Mutations in a minibinder against an Alicyclobacillus Spo0B domain-containing protein

The target is a Spo0B domain-containing protein from Alicyclobacillus.

Target sequence: MDGWPDVFRQHRHDVLNGLQLVQGYLQLGKPDRALAALIELSGWLQGVSRAQSVAADSDWEFVFAVATCASLELAACERLFPMDEPLLRELSHLWRALQQSLASSSVPRLRVQVYGTAEPGVPSRSADVVLMGDPDVDRWWLGVADELGRGLTRVNIRIRRDGCHPY

Starting binder sequence: MRRRPAEEFAEFAYEFAERGDERNALKALRLLSGALERDGRYADDEELARLTRRGRRAYRRLVRRNRR

Modelled complex:
């Protein structure tokens, strides 16, 4: 991804693909699948909005990562912005690596919570990245954790297991 | 189970073709082709290749049937 025009084009294309999935399911008479697809598309876009609404100008590399990683929903974002430059690069790279890893796996999407350390006048220097788990996510993570975690110095990744959300 | 958009478009092509809906089957195949061209990672994906072949075959059968 080389700049904002490419980011915009990729983002728009992913939105249109999501809408075509919803439309296709409706036309095939599968409204439950259409609703699920709509909820997932909306969750991803709400995550983009969540990041964009509070990011500083210096944080936009991460906002672009959220906007182009349609399999990742930023479900919560607390005390993250602004980030110092090393955290920004590490987190943005991790976000893209997570998306890439999901693309070659049986896990179709992931909800993620991010907790930074920012205080007034003090940017985040580290973050907790919480993957919202189920048995399939747990299994996938066990298989990829060593590689995706290699070299991380600012980010701690963990899985949080909650009760299943049925719909 | 949620799938990547390309996999779903391949499934749509098959299902629309089996229902006789030539227009929406073709639309699904065009969406699938765009996704495949955009992401080279699909080149080694055997399951996606299988779904693609199935959808294309069903579409071609429908077109032949409609032209008789």
């Amino acid at each position: 991804m080389d700049g904002w025009p490419d980011v915009f084009r990729q983002h728009r294309h992913d939105v249109l693909n999501g809408l075509q999935l919803v439309q296709g399911y409706l036309q095939l008479g599968k409204p439950d699948r259409a609703l699920a697809a709509l909820i997932e598309l909306s969750g991803w876009l709400q995550g983009v909005s969540r990041a964009q609404s509070v990011a500083a100008d210096s944080d936009w590399e991460f906002v672009f990562a959220v906007a182009t990683c349609a399999s990742l929903e930023l479900a919560a974002c607390e005390r993250l912005f602004p980030m110092d430059e090393p955290l920004l690069r590490e987190l943005s790279h991790l976000w893209r690596a997570l998306q890439q890893s999901l693309a070659s796996s049986s896990v179709p999407r992931l909800r993620v919570q991010v907790y930074g350390t920012a205080e007034p006048g003090v940017p985040s220097r580290s973050a907790d990245v919480v993957l919202m788990g189920d048995p399939d996510v747990d299994r996938w993570w066990l298989g990829v954790a060593d590689e995706l975690g290699r070299g991380l110095t600012r980010v701690n990744i963990r899985i949080r297991r909650d009760g299943c959300h049925p719909y | 189970m949620r799938r990547r958009p390309a996999e779903e478009f391949a499934e749509f092509a098959y299902e629309f073709a089996e229902r006789g809906d030539e227009r929406n089957a073709l639309k699904a195949l065009r969406l699938l082709s765009g996704a495949l061209e955009r992401d080279g990672r699909y080149a080694d994906d055997e399951e996606l290749a299988r779904l693609t072949r199935r959808g294309r075959r069903a579409y071609r059968r429908l077109v032949r049937r409609n032209r008789r």

Every structure and effect described here comes from a computed prediction rather than a measurement.

1. Would Lys27Phe in the binder hurt how it sticks to the target? Yes, it is predicted to hurt. Lys27, on the binder's second helix, hydrogen-bonds to target Gln20, whereas phenylalanine can only rest against it. Binder Arg38 also loses its hydrogen bond to target His13. In this setting the ring seems not to repay the lost polar contacts, so the starting design remains the incumbent.

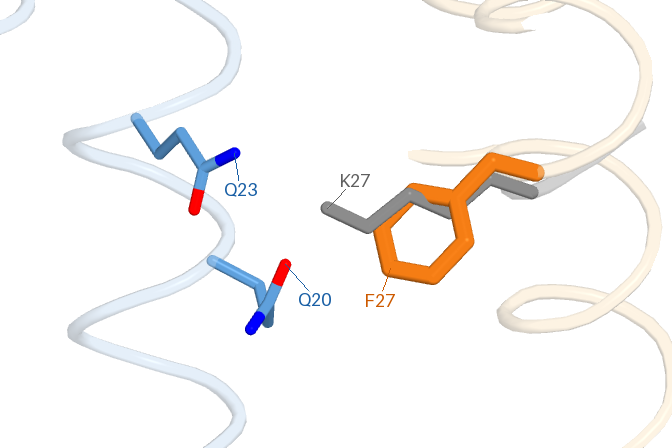
Lys27Phe beside target Gln20 and Gln23, with the old side chain gray, the new one orange and target residues blue. Throughout, dashed lines are the polar contacts of just the one model drawn; some don't hold up in repeat predictions, and the text doesn't count them.

2. Does Phe12Ser reduce how well the binder holds onto the target? Yes, the predicted hold is reduced. Phe12, on the binder's first helix, covers a largely nonpolar patch of target Leu21, Gly24, Tyr25 and Leu28. Serine instead hydrogen-bonds to target Lys30, and the binder sits differently. It is probably too small and polar to cover the patch, and is not kept.

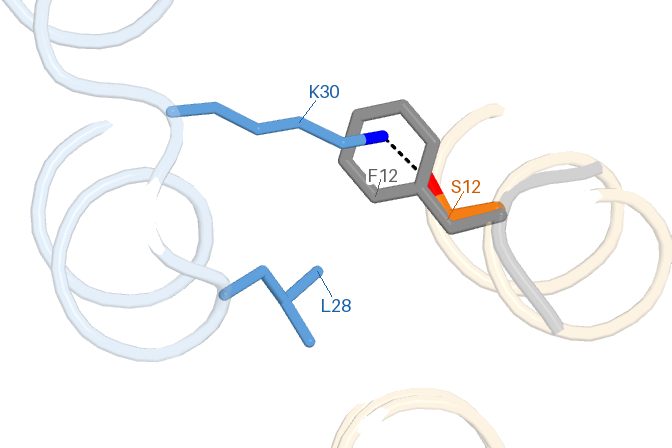
Phe12Ser near target Leu28 and Lys30, with the old binder laid onto the new pose.

3. Suppose Phe9Glu were present. Would this become a poorer binder? Yes, it is predicted to be a far poorer one. On the binder's first helix, Phe9 nestles against target Asn17, Gln20 and Leu21. With glutamate, no reliable bound arrangement emerges, so new contacts cannot be described. Burying a charge in place of a large ring is likely costly, and the incumbent stays.

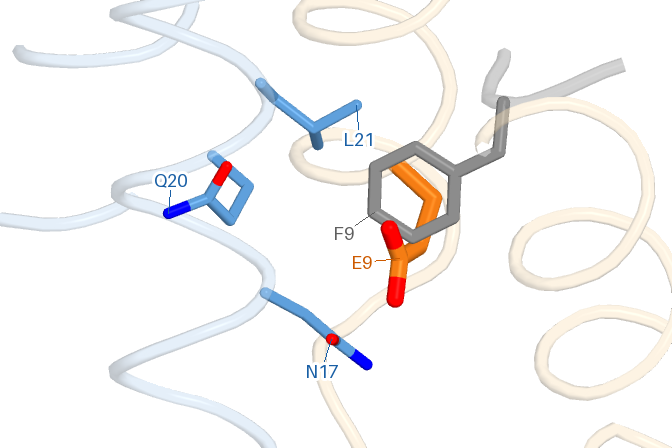
Phe9Glu laid onto the earlier design's pose, beside target Asn17, Gln20 and Leu21.

4. Does the Glu8Tyr/Phe9His/Arg41Tyr variant gain or lose affinity? It loses a great deal of predicted affinity and is dropped. Binder Tyr8 touches target Leu21 and Tyr25 but lacks the glutamate's hydrogen bond to Tyr25. Binder His9 trades the phenylalanine's packing for a hydrogen bond to target Asn17. In a binder loop, Arg41 only grazes the target, and Tyr41 makes no lasting contact. The first-helix changes look most responsible, though this variant cannot separate them.

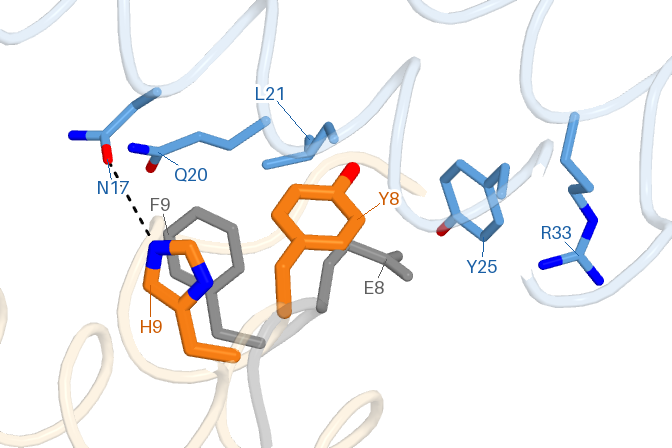
Phe9His and Glu8Tyr with target Asn17, Gln20, Leu21, Tyr25 and Arg33.

5. Would Arg19Leu hurt how the binder sticks? No, it is predicted to have no real effect. Binder Arg19, on the first helix, leans on target Leu28 and hydrogen-bonds to its backbone. Leucine only brushes that residue, while binder Pro5 gains contact with target Asn17. The arginine's contacts appear dispensable here, but the incumbent retains it.

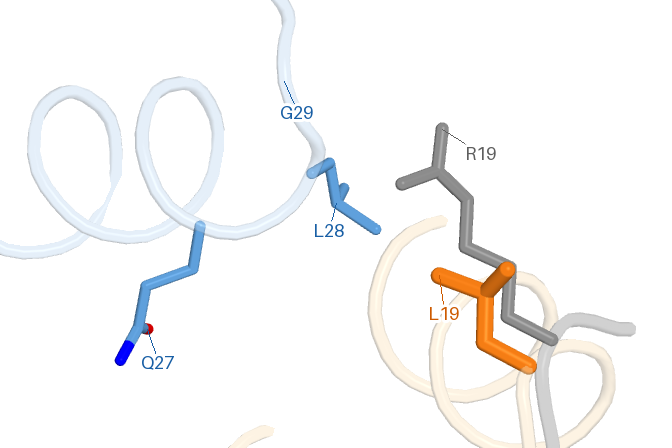
Arg19Leu beside target Gln27, Leu28 and Gly29.

6. Does Phe12Leu/Arg19Tyr/Lys27Phe reduce the binder's hold? Yes, the modelled hold is greatly reduced. The original residues meet the target's nonpolar patch, Leu28 backbone and Gln20, respectively, while the variant cannot be placed with confidence. Lys27Phe is unfavorable alone and may contribute, but each mutation's share is unknown. None is carried forward.

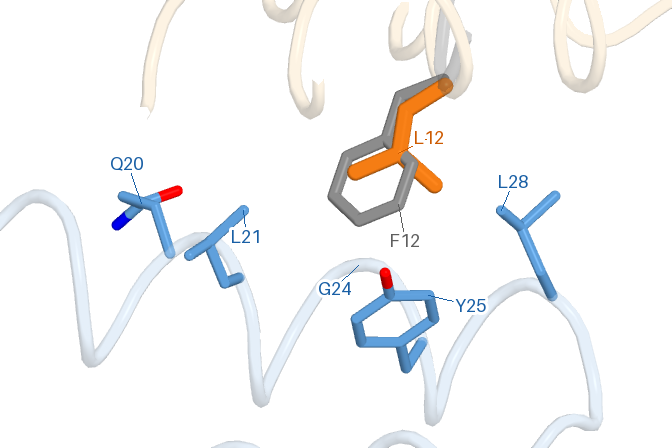
Phe12Leu laid onto the earlier design's pose, among target Gln20, Leu21, Gly24, Tyr25 and Leu28.

7. Suppose Glu8Phe were present. Would this become a poorer binder? Yes, a poorer one by prediction. Binder Glu8 lies against target Leu21 and hydrogen-bonds to target Tyr25. Phenylalanine touches both but cannot form that bond, and the bond from binder Arg38 to target His13 also disappears. A polar partner seems to suit Tyr25 better than another ring, so the glutamate stays.

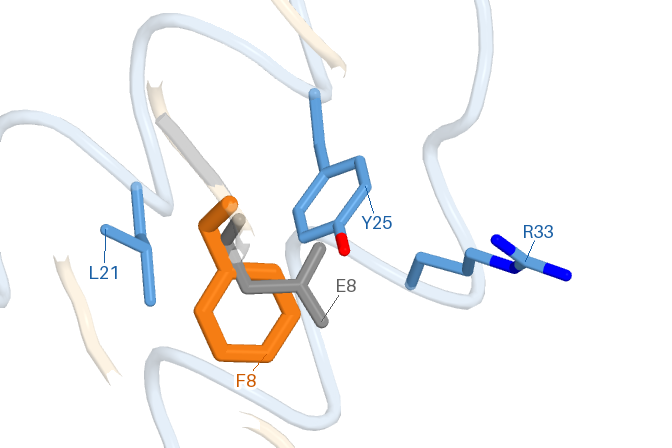
Glu8Phe with target Leu21, Tyr25 and Arg33.

8. Does the Phe16Pro/Arg19Met/Lys27Leu variant gain or lose affinity? Its computed affinity falls sharply, and it is discarded. In the incumbent, Phe16 rests on target Gln27 and Leu28, while binder Arg19 and Lys27 supply hydrogen bonds. The variant has no dependable placement. Proline, lacking a backbone amide hydrogen, may disrupt the first helix, although its effect is not isolated.

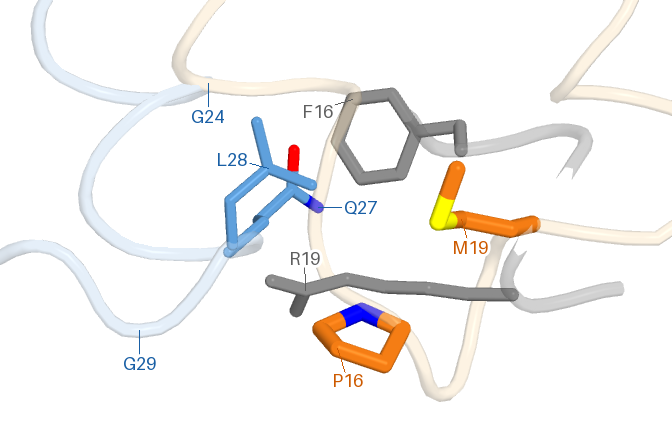
Arg19Met and Phe16Pro laid onto the earlier design's pose, near target Gly24, Gln27, Leu28 and Gly29.

9. Would Phe16Ile hurt how the binder sticks? Yes, it is predicted to hurt badly. Without the ring that meets target Gln27 and Leu28, the binder's position becomes uncertain. Isoleucine is also hydrophobic, but shorter and branched near the backbone, which suggests that phenylalanine's reach and flat shape matter. The incumbent keeps Phe16.

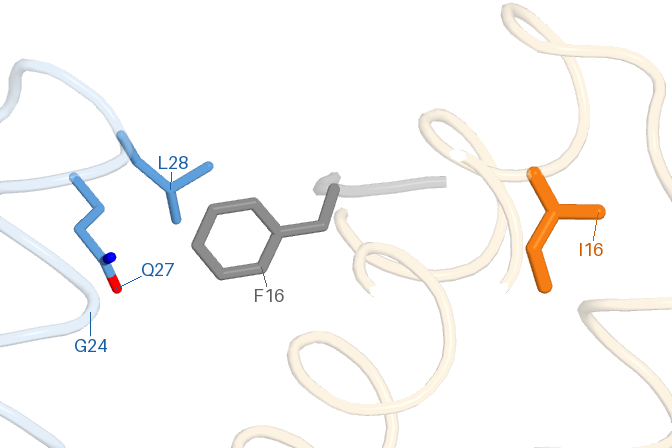
Phe16Ile laid onto the earlier design's pose, beside target Gly24, Gln27 and Leu28.

10. Does Ala28Tyr reduce the binder's hold? No, the predicted hold becomes firmer. Ala28, on the binder's second helix, has no consistent contact with the target. Tyrosine lies against target Gln20 and Gly24 and hydrogen-bonds to their backbone, while binder Lys27 gains a bond to target Gln23. Because glycine has no side chain, it plausibly leaves a hollow for the ring to fill. This variant becomes the incumbent.

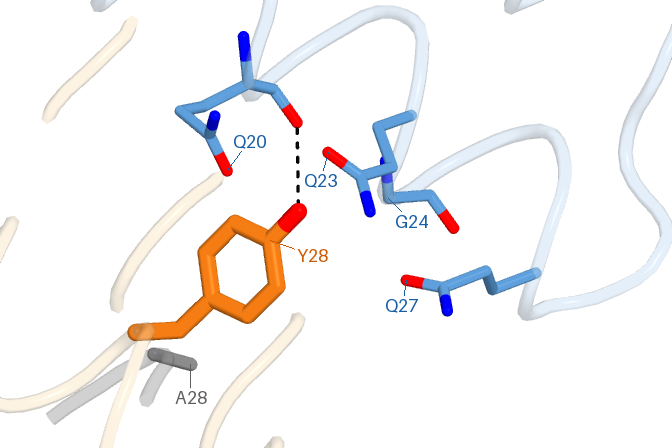
Ala28Tyr with target Gln20, Gln23, Gly24 and Gln27.

11. Suppose Met1Thr were present. Would this become a poorer binder? No, it is expected to be about as good as before. Met1, at the binder's tip, touches target Ser106, which the shorter threonine scarcely reaches. This peripheral contact seems to matter little, and the incumbent stands.

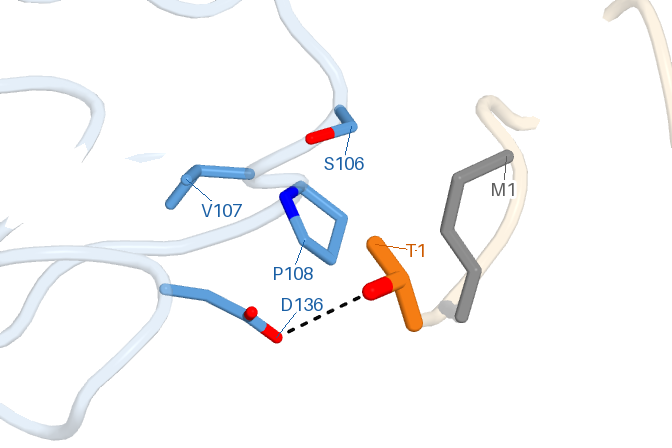
Met1Thr near target Ser106, Val107, Pro108 and Asp136.

12. Does the Tyr28Lys variant gain or lose affinity? It loses predicted affinity. Lysine hydrogen-bonds to target Gln20 but gives up the tyrosine's packing and backbone bonds at target Gln20 and Gly24. Binder Lys27 also loses its bonds to target Gln20 and Gln23. A flexible, charged chain apparently fills this space less well than the ring, which is retained.

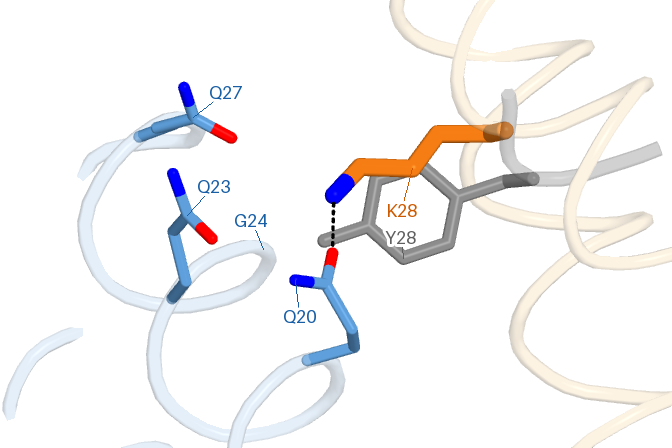
Tyr28Lys with target Gln20, Gln23, Gly24 and Gln27.

13. Would Arg3Lys/Arg4Met/Phe9Leu hurt how the binder sticks? Yes, it is predicted to hurt severely. Before and after, binder position 3 has no stable contact and position 4 only skims target Ala103. Binder Leu9, however, keeps just a faint touch on target Leu21. Binder Phe16 gains packing on target Gly24 as binder Tyr28 loses it, and binder Pro5 stops packing against target Leu21. Losing the ring at position 9 is the likeliest cause, and the variant is dropped.

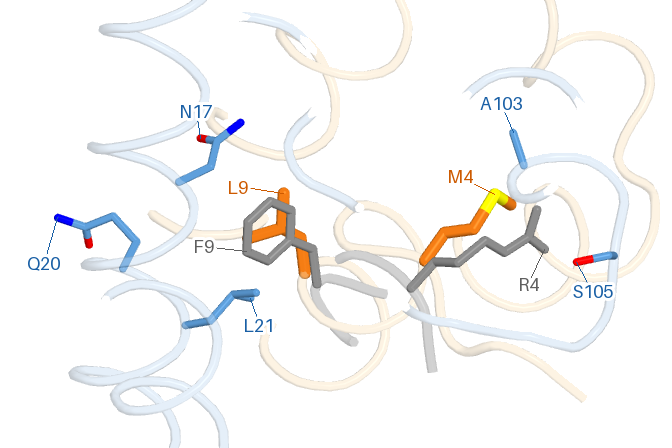
Phe9Leu and Arg4Met with target Asn17, Gln20, Leu21, Ala103 and Ser105.

14. Does Phe9Leu alone reduce the binder's hold? Yes, the computed hold is much weaker. Leucine still meets target Leu21 but no longer covers target Asn17 and Gln20. This mutation is thus enough for a large loss, probably because the site needs a ring broad enough to span these residues. The incumbent keeps Phe9.

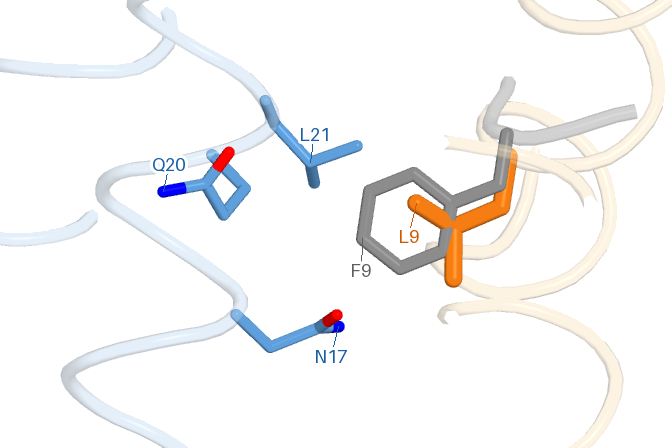
Phe9Leu beside target Asn17, Gln20 and Leu21.

15. Suppose Pro5Asp were present. Would this become a poorer binder? No, it is predicted to be a better one, and it becomes the incumbent. Binder Pro5 sits against target Leu21, whereas aspartate only grazes target Asn17 and Leu21, so its own contacts do not explain the gain. Nearby, binder Arg4 gains a salt bridge to target Glu40 and contact with target Pro108, while binder Arg2 moves from Pro108 to target Ser71. Aspartate often suits the start of a helix and may help this segment settle differently.

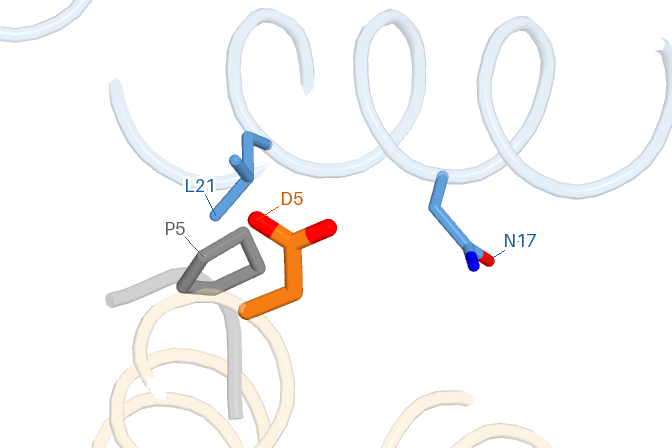
Pro5Asp beside target Asn17 and Leu21.

16. Does the Phe9Leu/Glu15Met/Phe16Trp variant gain or lose affinity? It loses much of its predicted affinity and is set aside. No trustworthy complex emerges. Methionine cannot reproduce the salt bridge from binder Glu15 to target Lys30, and tryptophan may crowd target Gln27 and Leu28. Yet Phe9Leu alone already causes a large loss, so the other mutations cannot be judged.

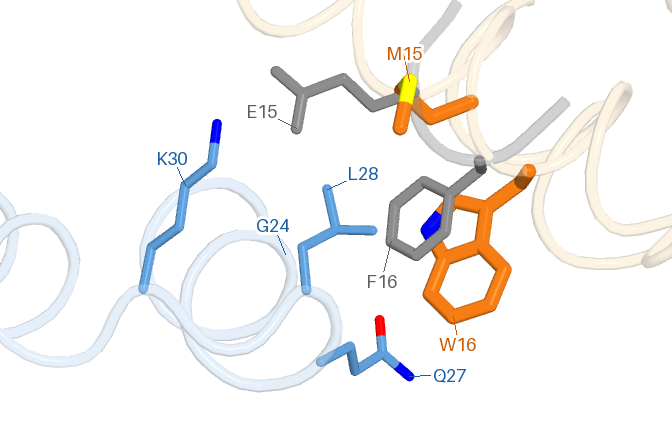
Phe16Trp and Glu15Met with target Gly24, Gln27, Leu28 and Lys30.

17. Would Thr52Val hurt how the binder sticks? No, no real effect is predicted. Position 52 lies on the binder's third helix, where neither of these similarly sized residues makes steady contact with the target. The incumbent is unchanged.

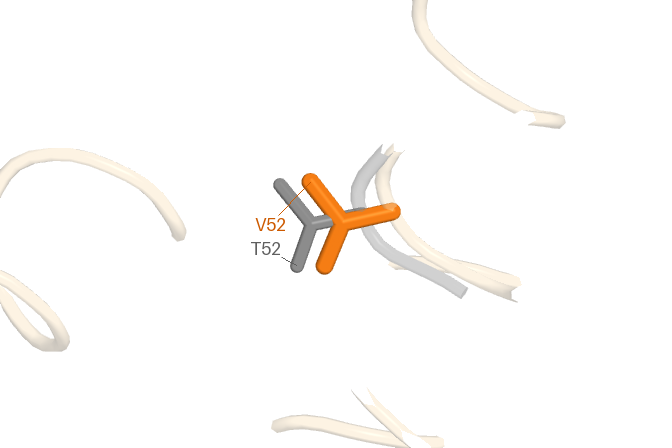
Thr52Val, with no target residue close enough to be drawn.

18. Does Phe12Ile/Lys27Phe/Leu31Tyr reduce the binder's hold? No, the modelled hold becomes firmer, and all three mutations enter the incumbent. Binder Ile12 still covers target Leu21, Tyr25 and Leu28, though not Gly24. Binder Phe27 replaces hydrogen bonds to target Gln20 and Gln23 with packing against Gln20. Binder Tyr31, on the second helix, preserves the leucine's contact with Gln20 and adds hydrogen bonds to the side chain and backbone of target Asn17. Binder Arg2 now hydrogen-bonds to target Ser71. Tyr31 is a plausible contributor, especially as Lys27Phe alone hurts the starting design, but no variant isolates it.

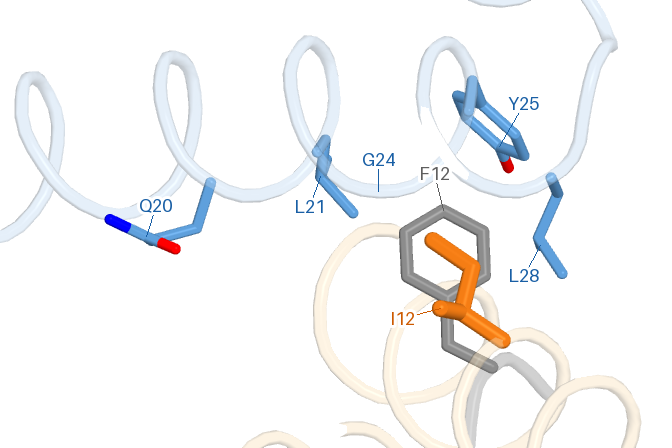
Phe12Ile among target Gln20, Leu21, Gly24, Tyr25 and Leu28.

19. Suppose Arg19Ala/Phe27Tyr/Tyr28Ala were present. Would this become a poorer binder? Yes, a far poorer one by prediction, so the incumbent stays. Binder Tyr27 adds a hydrogen bond to target Gln20, but neither alanine keeps a steady contact, and binder Glu8 loses its packing against target Leu21. Earlier single mutations point more to the loss of binder Tyr28 than of Arg19, though the effects are not separated here.

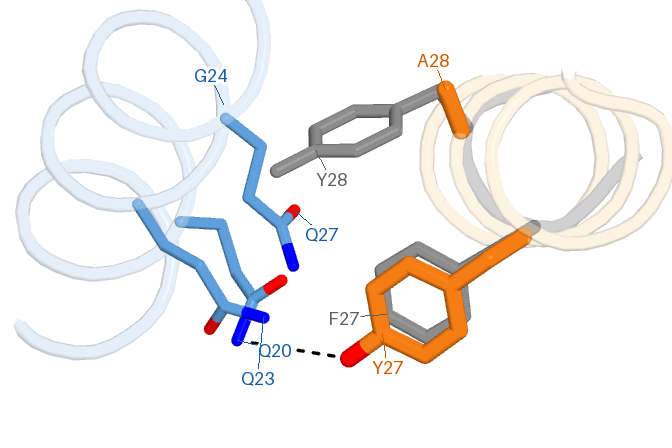
Tyr28Ala and Phe27Tyr with target Gln20, Gln23, Gly24 and Gln27.

The best design overall carries Pro5Asp/Phe12Ile/Lys27Phe/Ala28Tyr/Leu31Tyr. It is predicted to bind far better than the starting design, with a confidently modelled interface.

Final binder sequence: MRRRDAEEFAEIAYEFAERGDERNALFYLRYLSGALERDGRYADDEELARLTRRGRRAYRRLVRRNRR

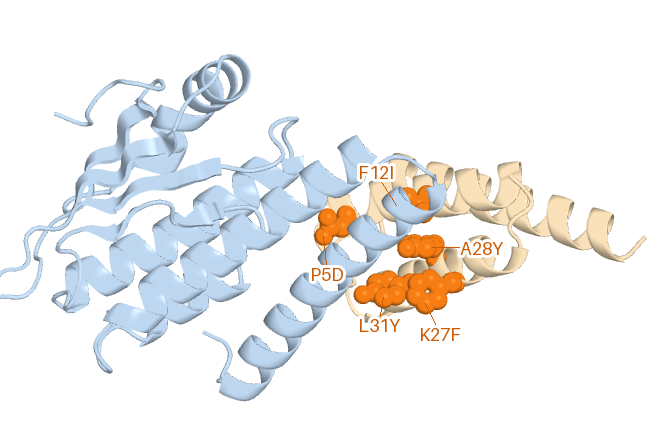
The whole final complex, with the target pale blue, the binder pale orange and side chains that differ from the start as orange spheres.

The predictions favor a binder that covers the target helix from Asn17 to Leu28 with well-fitted hydrophobic side chains, bordered by polar contacts. On the binder's first helix, that means phenylalanine at positions 9 and 16, a bulky nonpolar residue at 12, and Glu8 as a hydrogen-bond partner for target Tyr25. Aspartate is preferred to proline at binder position 5, perhaps through its effect on the neighboring arginines. On the second helix, the predictions favor binder Tyr28 reaching the backbone at target Gln20 and Gly24. Binder Tyr31, bonded to target Asn17, is supported only together with Ile12 and Phe27.

They disfavor leucine or glutamate at binder position 9, isoleucine at 16, serine at 12, phenylalanine at 8 and lysine at 28, as well as Lys27Phe alone in the starting design. Binder positions 1, 19 and 52 tolerate the single mutations tried. At the center of this interface, hydrophobicity alone appears insufficient, and the shape of each side chain matters too.